The target is the putative apicoplast ribosomal protein S8 from Haemosporida.

Target sequence: MIVKFLNQFKYNLKLKKKFIFYKFSKIIYSIIILLYNYNYVLKFYIFKIDSKYFIFIILNKNKKINYFKIYIKYNQIFYINYNKLINFIKFYRYFKGLLILYSFKYKFITHLLSLKYKSGGILIFCIF

Starting minibinder sequence: SAAEREAIAERILRIVREALAEIEEEDDALQLFEVFIEMGGKAAANYKELVPFLRRLLRVAEDYEGDFRESLIELVRERIGEAEEMAEEENN

Predicted complex (target, then binder):
Amino acid sequence: MIVKFLNQFKYNLKLKKKFIFYKFSKIIYSIIILLYNYNYVLKFYIFKIDSKYFIFIILNKNKKINYFKIYIKYNQIFYINYNKLINFIKFYRYFKGLLILYSFKYKFITHLLSLKYKSGGILIFCIF
Amino acid sequence: SAAEREAIAERILRIVREALAEIEEEDDALQLFEVFIEMGGKAAANYKELVPFLRRLLRVAEDYEGDFRESLIELVRERIGEAEEMAEEENN
Repeated sequence: MIVKFLNQFKYNLKLKKKFIFYKFSKIIYSIIILLYNYNYVLKFYIFKIDSKYFIFIILNKNKKINYFKIYIKYNQIFYINYNKLINFIKFYRYFKGLLILYSFKYKFITHLLSLKYKSGGILIFCIF
Repeated sequence: SAAEREAIAERILRIVREALAEIEEEDDALQLFEVFIEMGGKAAANYKELVPFLRRLLRVAEDYEGDFRESLIELVRERIGEAEEMAEEENN
């Protein structure tokens, strides 16, 4: 489910589309909140229609996206510990993108929250 | 309930109007309407129930005072025709 959503999200960004409509899940909601807080998503709305939940997402076309890599796959998990994450960020001191991880303790977090909590995690996706 | 469905429909149409008012490009306006047409198709139990929602979406396009009005009307009218054809097939 999350992989299918991320592929669709990437595809819509590649086609320069502004709007996404998708089925709702708590995982997708958690990711959208992070994207909203970092201005990749301008607005989102959740609808209940006949016992089904949907999410409508308005993307920020003013954010330039040069790179979109999805790390999570059905058969493969890429973990990065905190020390490697720090080294990656220090090496790319002008990193202006967003890296989203899953921490067992903190759930879905950005690379900035990962640094604050001193926590590595499973790599989900990166945008820059 | 009929009242709950009407309230949901009105909220959706308000969101469409608000989003449309902020759109500066025709491709974005068309995509906005295509997204909600597709949502209507996924939410409707059958094509007979989809048509009333599309006619309300057509009203939103008809009331739009911007440059993309005719393109939006054309899009929705085409999709209404398609839905009406599919509704006839469901009855057979």

All structures and binding effects described here are computational predictions, not experimental measurements.

The first mutant, Glu25Arg in the binder's loop, is predicted to bind about as well as the starting design. Glu25 forms a salt bridge with the target's Lys61, whereas arginine puts a positive charge beside that lysine. Trading attraction for repulsion makes little difference, which suggests that this pairing contributes little. The starting design remains the running best.

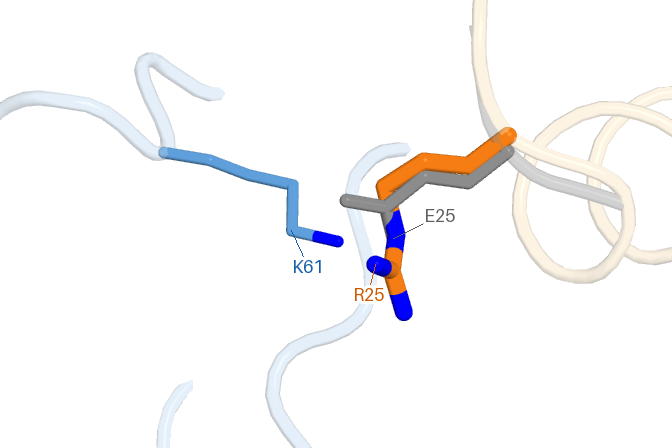
Glu25Arg beside target Lys61, with the old side chain in gray, the new one in orange and the target in blue. Throughout, dashed lines are the polar contacts of just the one model drawn; a bond that most other predictions lack is treated as absent in the text.

Gln31Phe, in the binder's second helix, is expected to reduce affinity sharply. Gln31 rests against target Lys17 and Phe19 and hydrogen-bonds to the backbone of Lys18 and Phe19. The mutant cannot be placed reliably on the target, but a phenyl ring has no way to make those hydrogen bonds, and its bulk may also be hard to accommodate.

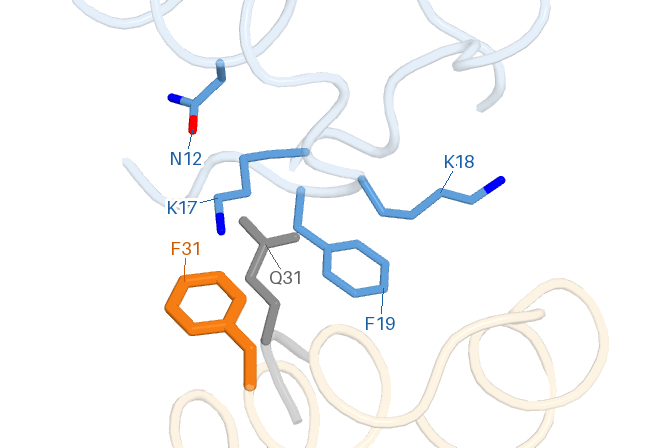
Gln31Phe with target Asn12, Lys17, Lys18 and Phe19.

One position along, Leu32Phe is predicted to impair binding severely. The binder's Leu32 lies against Phe19, on a strand of the target. No dependable model of the new contacts emerges. Both side chains are hydrophobic, so the likely difficulty is shape: a broad, rigid ring may not fit where leucine does.

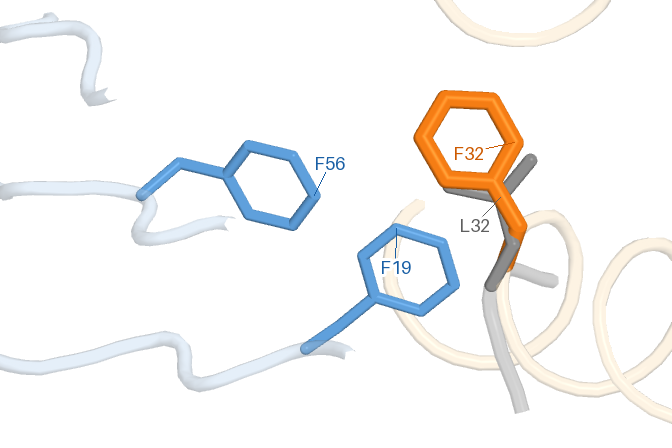
Leu32Phe with target Phe19 and Phe56.

In the binder's first helix, Arg11Lys is predicted to be harmless, though it brings no gain. Arginine donates a hydrogen bond to the backbone of target Ile46, and lysine does the same. Either long, positively charged side chain seems able to serve here. The running best keeps Arg11.

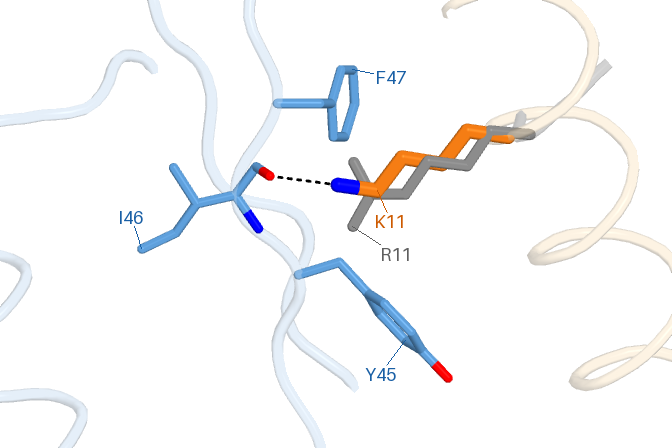
Arg11Lys with target Tyr45, Ile46 and Phe47.

The substitution Gln31Met is predicted to destabilize the complex greatly. Methionine is close to glutamine in length and flexibility, but lacks the amide that bonds to the backbone of target Lys18 and Phe19. Its own placement is uncertain. Taken with the phenylalanine result, this suggests that position 31 needs hydrogen bonding, for which nonpolar contact is a poor replacement.

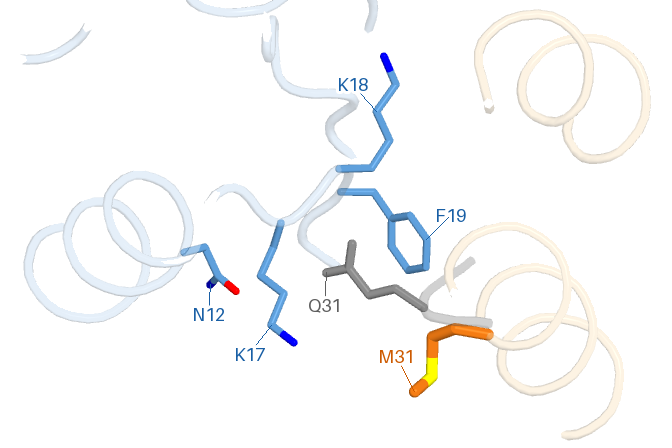
Gln31Met with target Asn12, Lys17, Lys18 and Phe19.

Lower affinity is expected for Met39Tyr, farther along the binder's second helix. Met39 makes hydrophobic contact with target Phe21 and Ile49, while the tyrosine mutant yields no trustworthy arrangement. A flexible methionine can plausibly adapt to these neighbours in a way that a stiff ring with a polar tip cannot.

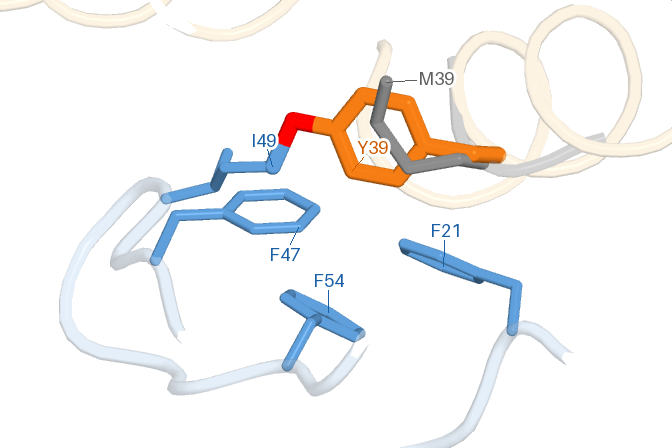
Met39Tyr with target Phe21, Phe47, Ile49 and Phe54.

Asp28Gln, near the beginning of the same helix, is predicted to be harmful. The binder's Asp28 sits against Lys18 and Lys61 in the target's loops and forms a salt bridge with Lys61. The mutant's contacts cannot be read with confidence, but a longer, neutral side chain probably suits this positive patch less well. Unlike the charge at position 25, this one appears to matter.

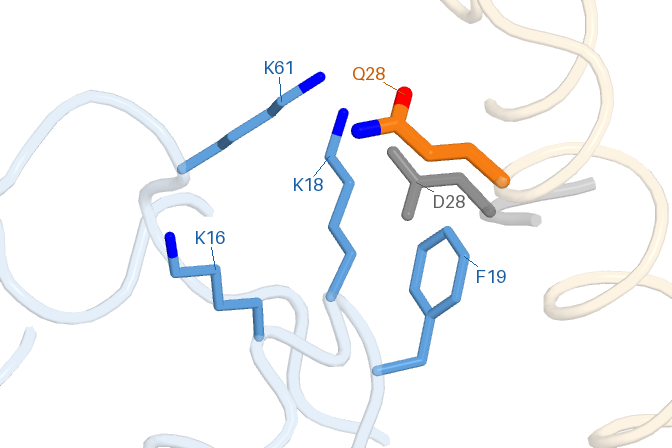
Asp28Gln with target Lys16, Lys18, Phe19 and Lys61.

The substitution Gln31Asn is predicted to improve binding. Like glutamine, asparagine touches target Lys17 and Phe19 and hydrogen-bonds to the backbone of Lys18 and Phe19, so the contacts alone do not explain the gain. One possibility is that a side chain shorter by one methylene gives up less freedom when its amide is held in place. This mutant becomes the running best, and Asn31 is carried forward.

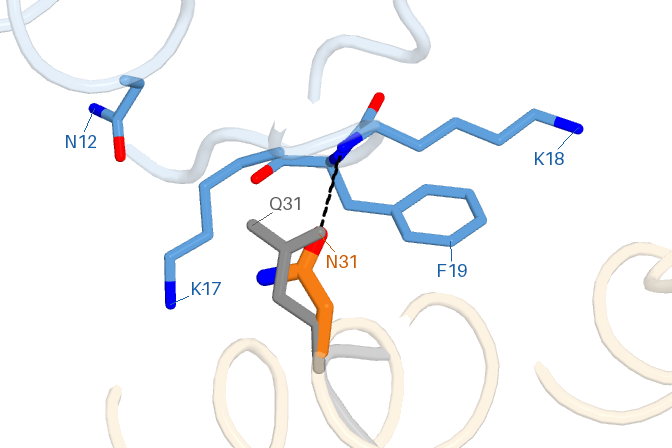
Gln31Asn with target Asn12, Lys17, Lys18 and Phe19.

On this background, Val35Thr is expected to reduce affinity. From the binder's second helix, Val35 nestles among target Phe19, Phe21 and Phe56; threonine keeps only Phe56. Binder Asp28 also loses contact with target Lys18, and binder Leu32 with target Phe56. Threonine has nearly the shape of valine, so the cost probably comes from putting a hydroxyl in place of a methyl against an aromatic surface.

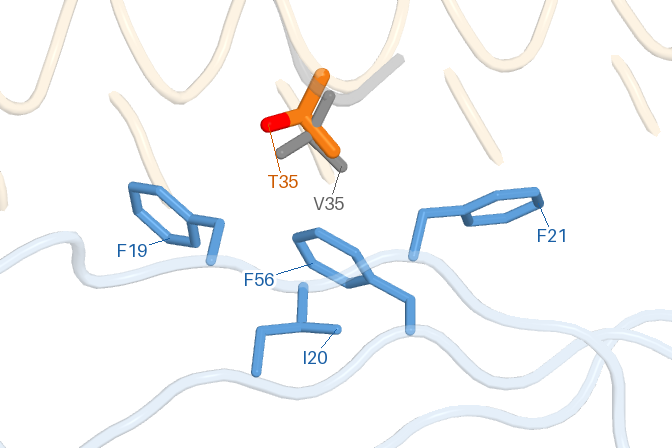
Val35Thr with target Phe19, Ile20, Phe21 and Phe56.

Met39Gln is predicted to be very harmful. The binder's methionine lies against target Phe21 and Ile49, and with glutamine there is no reliable picture of the complex. An amide here would presumably shed water without finding hydrogen-bond partners on those side chains. Together with the tyrosine result, this points to a need for something both nonpolar and pliable.

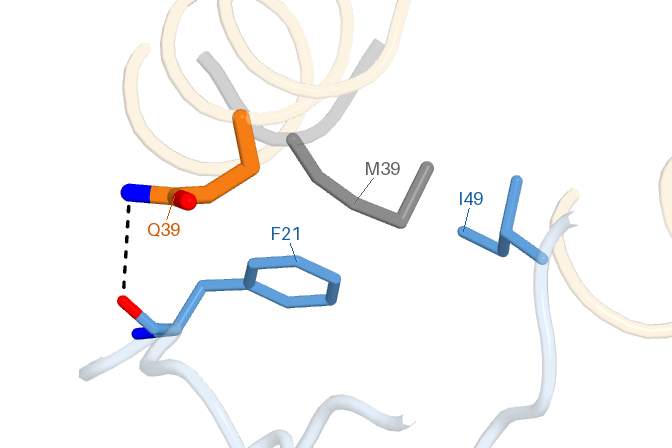
Met39Gln with target Phe21 and Ile49.

A large drop in affinity is expected from Leu32Tyr. In the running best, Leu32 touches both Phe19 and Phe56 of the target. Where tyrosine would lie is unresolved, but the result echoes that of phenylalanine. Adding a hydroxyl does not rescue the ring, consistent with a problem of size or shape.

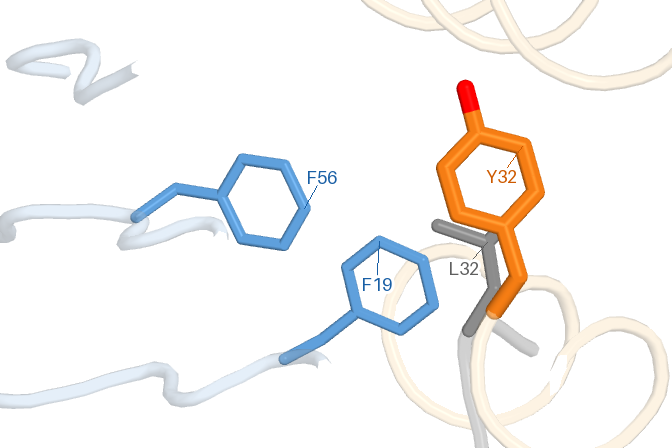
Leu32Tyr with target Phe19 and Phe56.

Ala19Glu, in the binder's first helix, is predicted to stabilize the complex. Alanine only grazes the target's Phe19, whereas glutamate reaches target Ile58 and forms a salt bridge with Lys43. Elsewhere, binder Phe36 and Met39 gain contact with target Phe47, and binder Glu38 with target Phe21, while binder Ile15 loses target Phe56. The longer side chain seems to use surface that alanine leaves vacant, although the wider adjustments may contribute. Glu19 joins Asn31 in the running best.

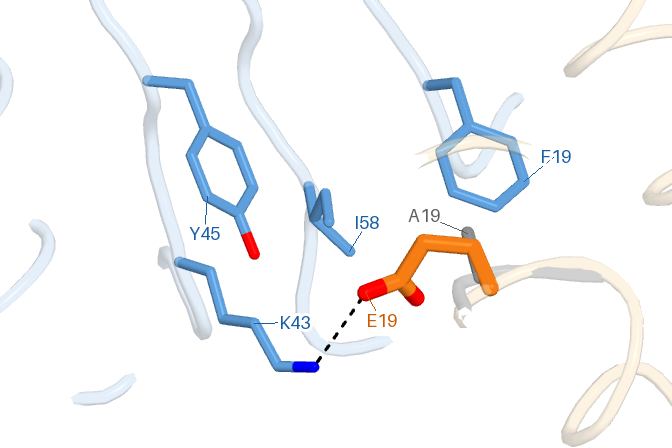
Ala19Glu with target Phe19, Lys43, Tyr45 and Ile58.

Glu34Lys is expected to leave affinity essentially unchanged. Glu34, on the binder's second helix, only brushes target Lys17, and lysine makes no lasting contact with the target. This position is probably too peripheral for its charge to count for much, and the substitution is not kept.

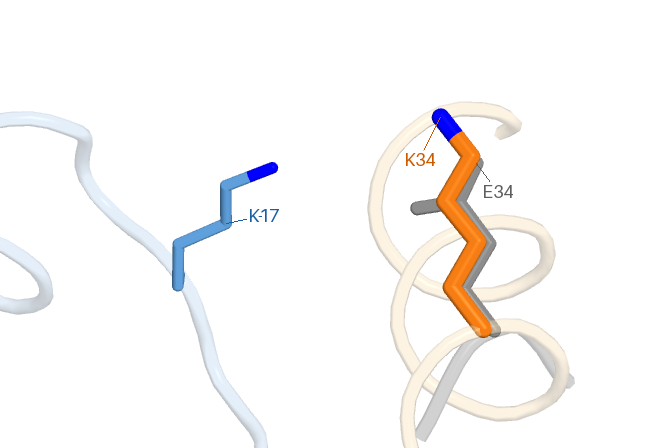
Glu34Lys with target Lys17.

With Leu32Trp, the complex is predicted to be strongly destabilized. Leucine's fit against target Phe19 and Phe56 gives way to a model too uncertain to interpret. Phenylalanine, tyrosine and tryptophan all fare badly at this binder position, most likely for lack of room. An aromatic patch on a target does not necessarily call for an aromatic partner.

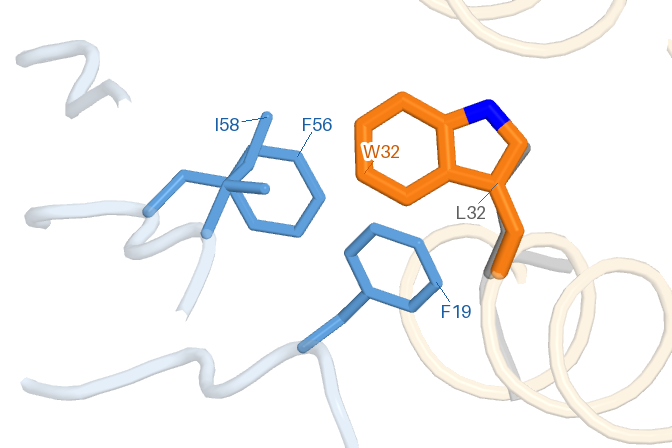
Leu32Trp with target Phe19, Phe56 and Ile58.

The binder substitution Glu19His is predicted to be neutral for binding. Histidine keeps the contact with target Ile58 and exchanges the salt bridge to Lys43 for a hydrogen bond to Tyr45, while binder Phe36 loses touch with target Phe47. A negative charge therefore seems dispensable at position 19, where reaching Ile58 and finding a polar partner may be enough. The running best retains Glu19.

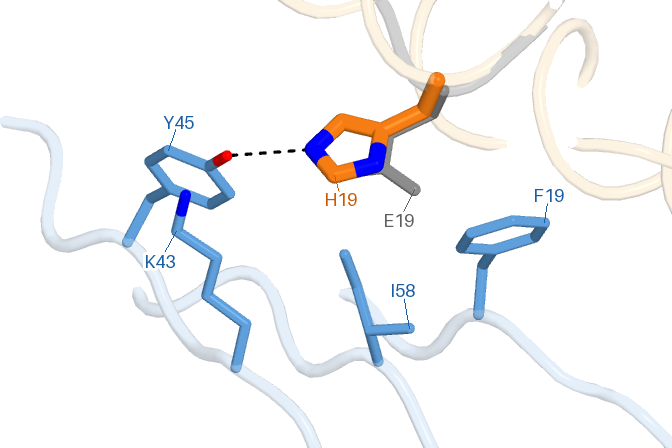
Glu19His with target Phe19, Lys43, Tyr45 and Ile58.

Phe36Ala, in the binder's second helix, is expected to enhance affinity. Phe36 leans on target Phe47 and Phe56, whereas alanine has no persistent contact with the target. With the ring gone, binder Ile15 and Met39 both gain contact with target Phe56, although binder Ala43 loses target Ile49. A reasonable inference is that the large ring keeps its neighbours from settling onto the target, so a residue can make contacts and still be a net burden. Ala36 is carried into the running best.

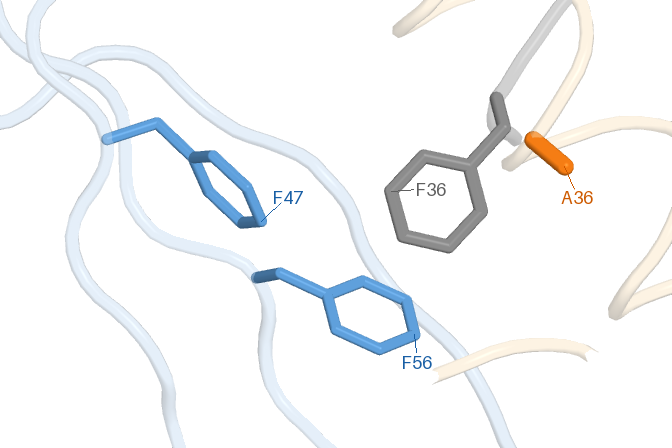
Phe36Ala with target Phe47 and Phe56.

Little change in binding is predicted for Arg5Asn, early in the binder's first helix. Arg5 forms a salt bridge with Asp50 in a target loop, which the shorter asparagine scarcely reaches. Salt bridges exposed to water often add little net stability, and that may be the case here. Arg5 stays.

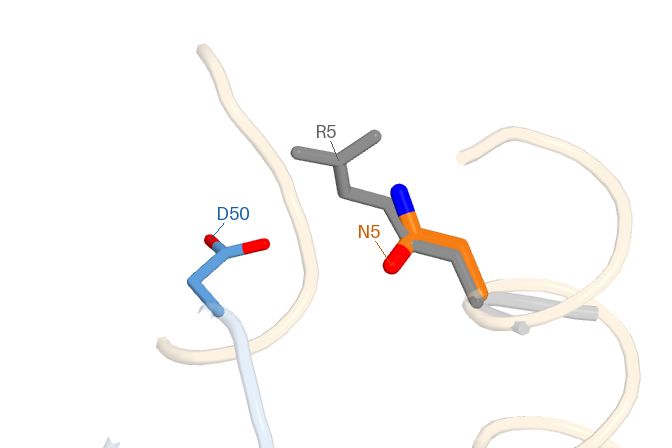
Arg5Asn with target Asp50.

Glu24Lys, in the binder's loop, is predicted to neither help nor harm binding. Neither glutamate nor lysine engages the target in a sustained way, so the charge reversal presumably has little to act on. The running best is unchanged.

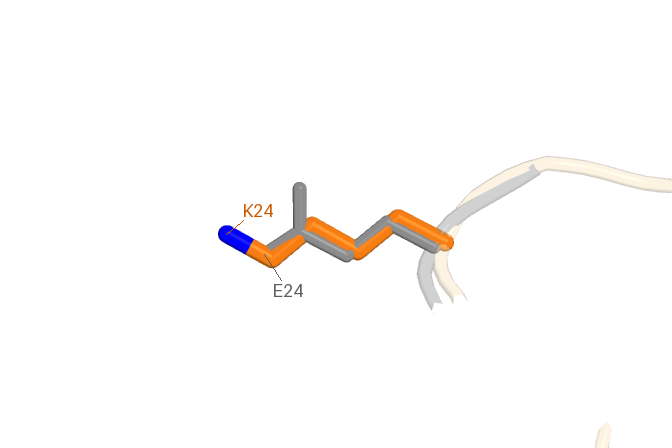
Glu24Lys, with no target residue near enough to be drawn.

The best design overall combines Ala19Glu, Gln31Asn and Phe36Ala. It is predicted to bind far better than the starting design, and its interface is modelled with confidence.

Final minibinder sequence: SAAEREAIAERILRIVREELAEIEEEDDALNLFEVAIEMGGKAAANYKELVPFLRRLLRVAEDYEGDFRESLIELVRERIGEAEEMAEEENN

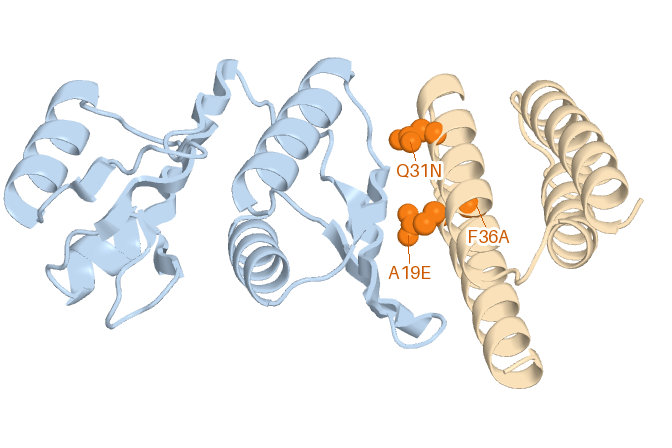
The whole final complex, with the target in pale blue, the binder in pale orange and the side chains that differ from the start as orange spheres.

Against this target, the predictions favor a binder that covers the aromatic face of the strands with aliphatic side chains of moderate size. On the binder's second helix, Leu32 meets target Phe19, Val35 meets Phe19, Phe21 and Phe56, and Met39 meets Phe21, Phe47 and Phe56. A small residue at binder position 36 appears to let this surface fit more closely. In the final model, the binder's Ile8, Ile12, Ile15 and Ile23 extend the hydrophobic contact, though no mutant tests them.

Around that core, the predictions favor a few well-placed polar groups. These are a short amide at binder position 31 for the backbone of target Lys18 and Phe19, aspartate at 28 for target Lys61, and glutamate or histidine at 19 to reach target Ile58 and a polar partner. Arginine and lysine serve about equally at binder position 11, and the charge changes tried at 5, 24, 25 and 34 matter little. The choices to avoid in the binder are aromatic rings at 32, phenylalanine at 36, nonpolar side chains at 31, loss of the acid at 28, and polar groups at 35 or 39.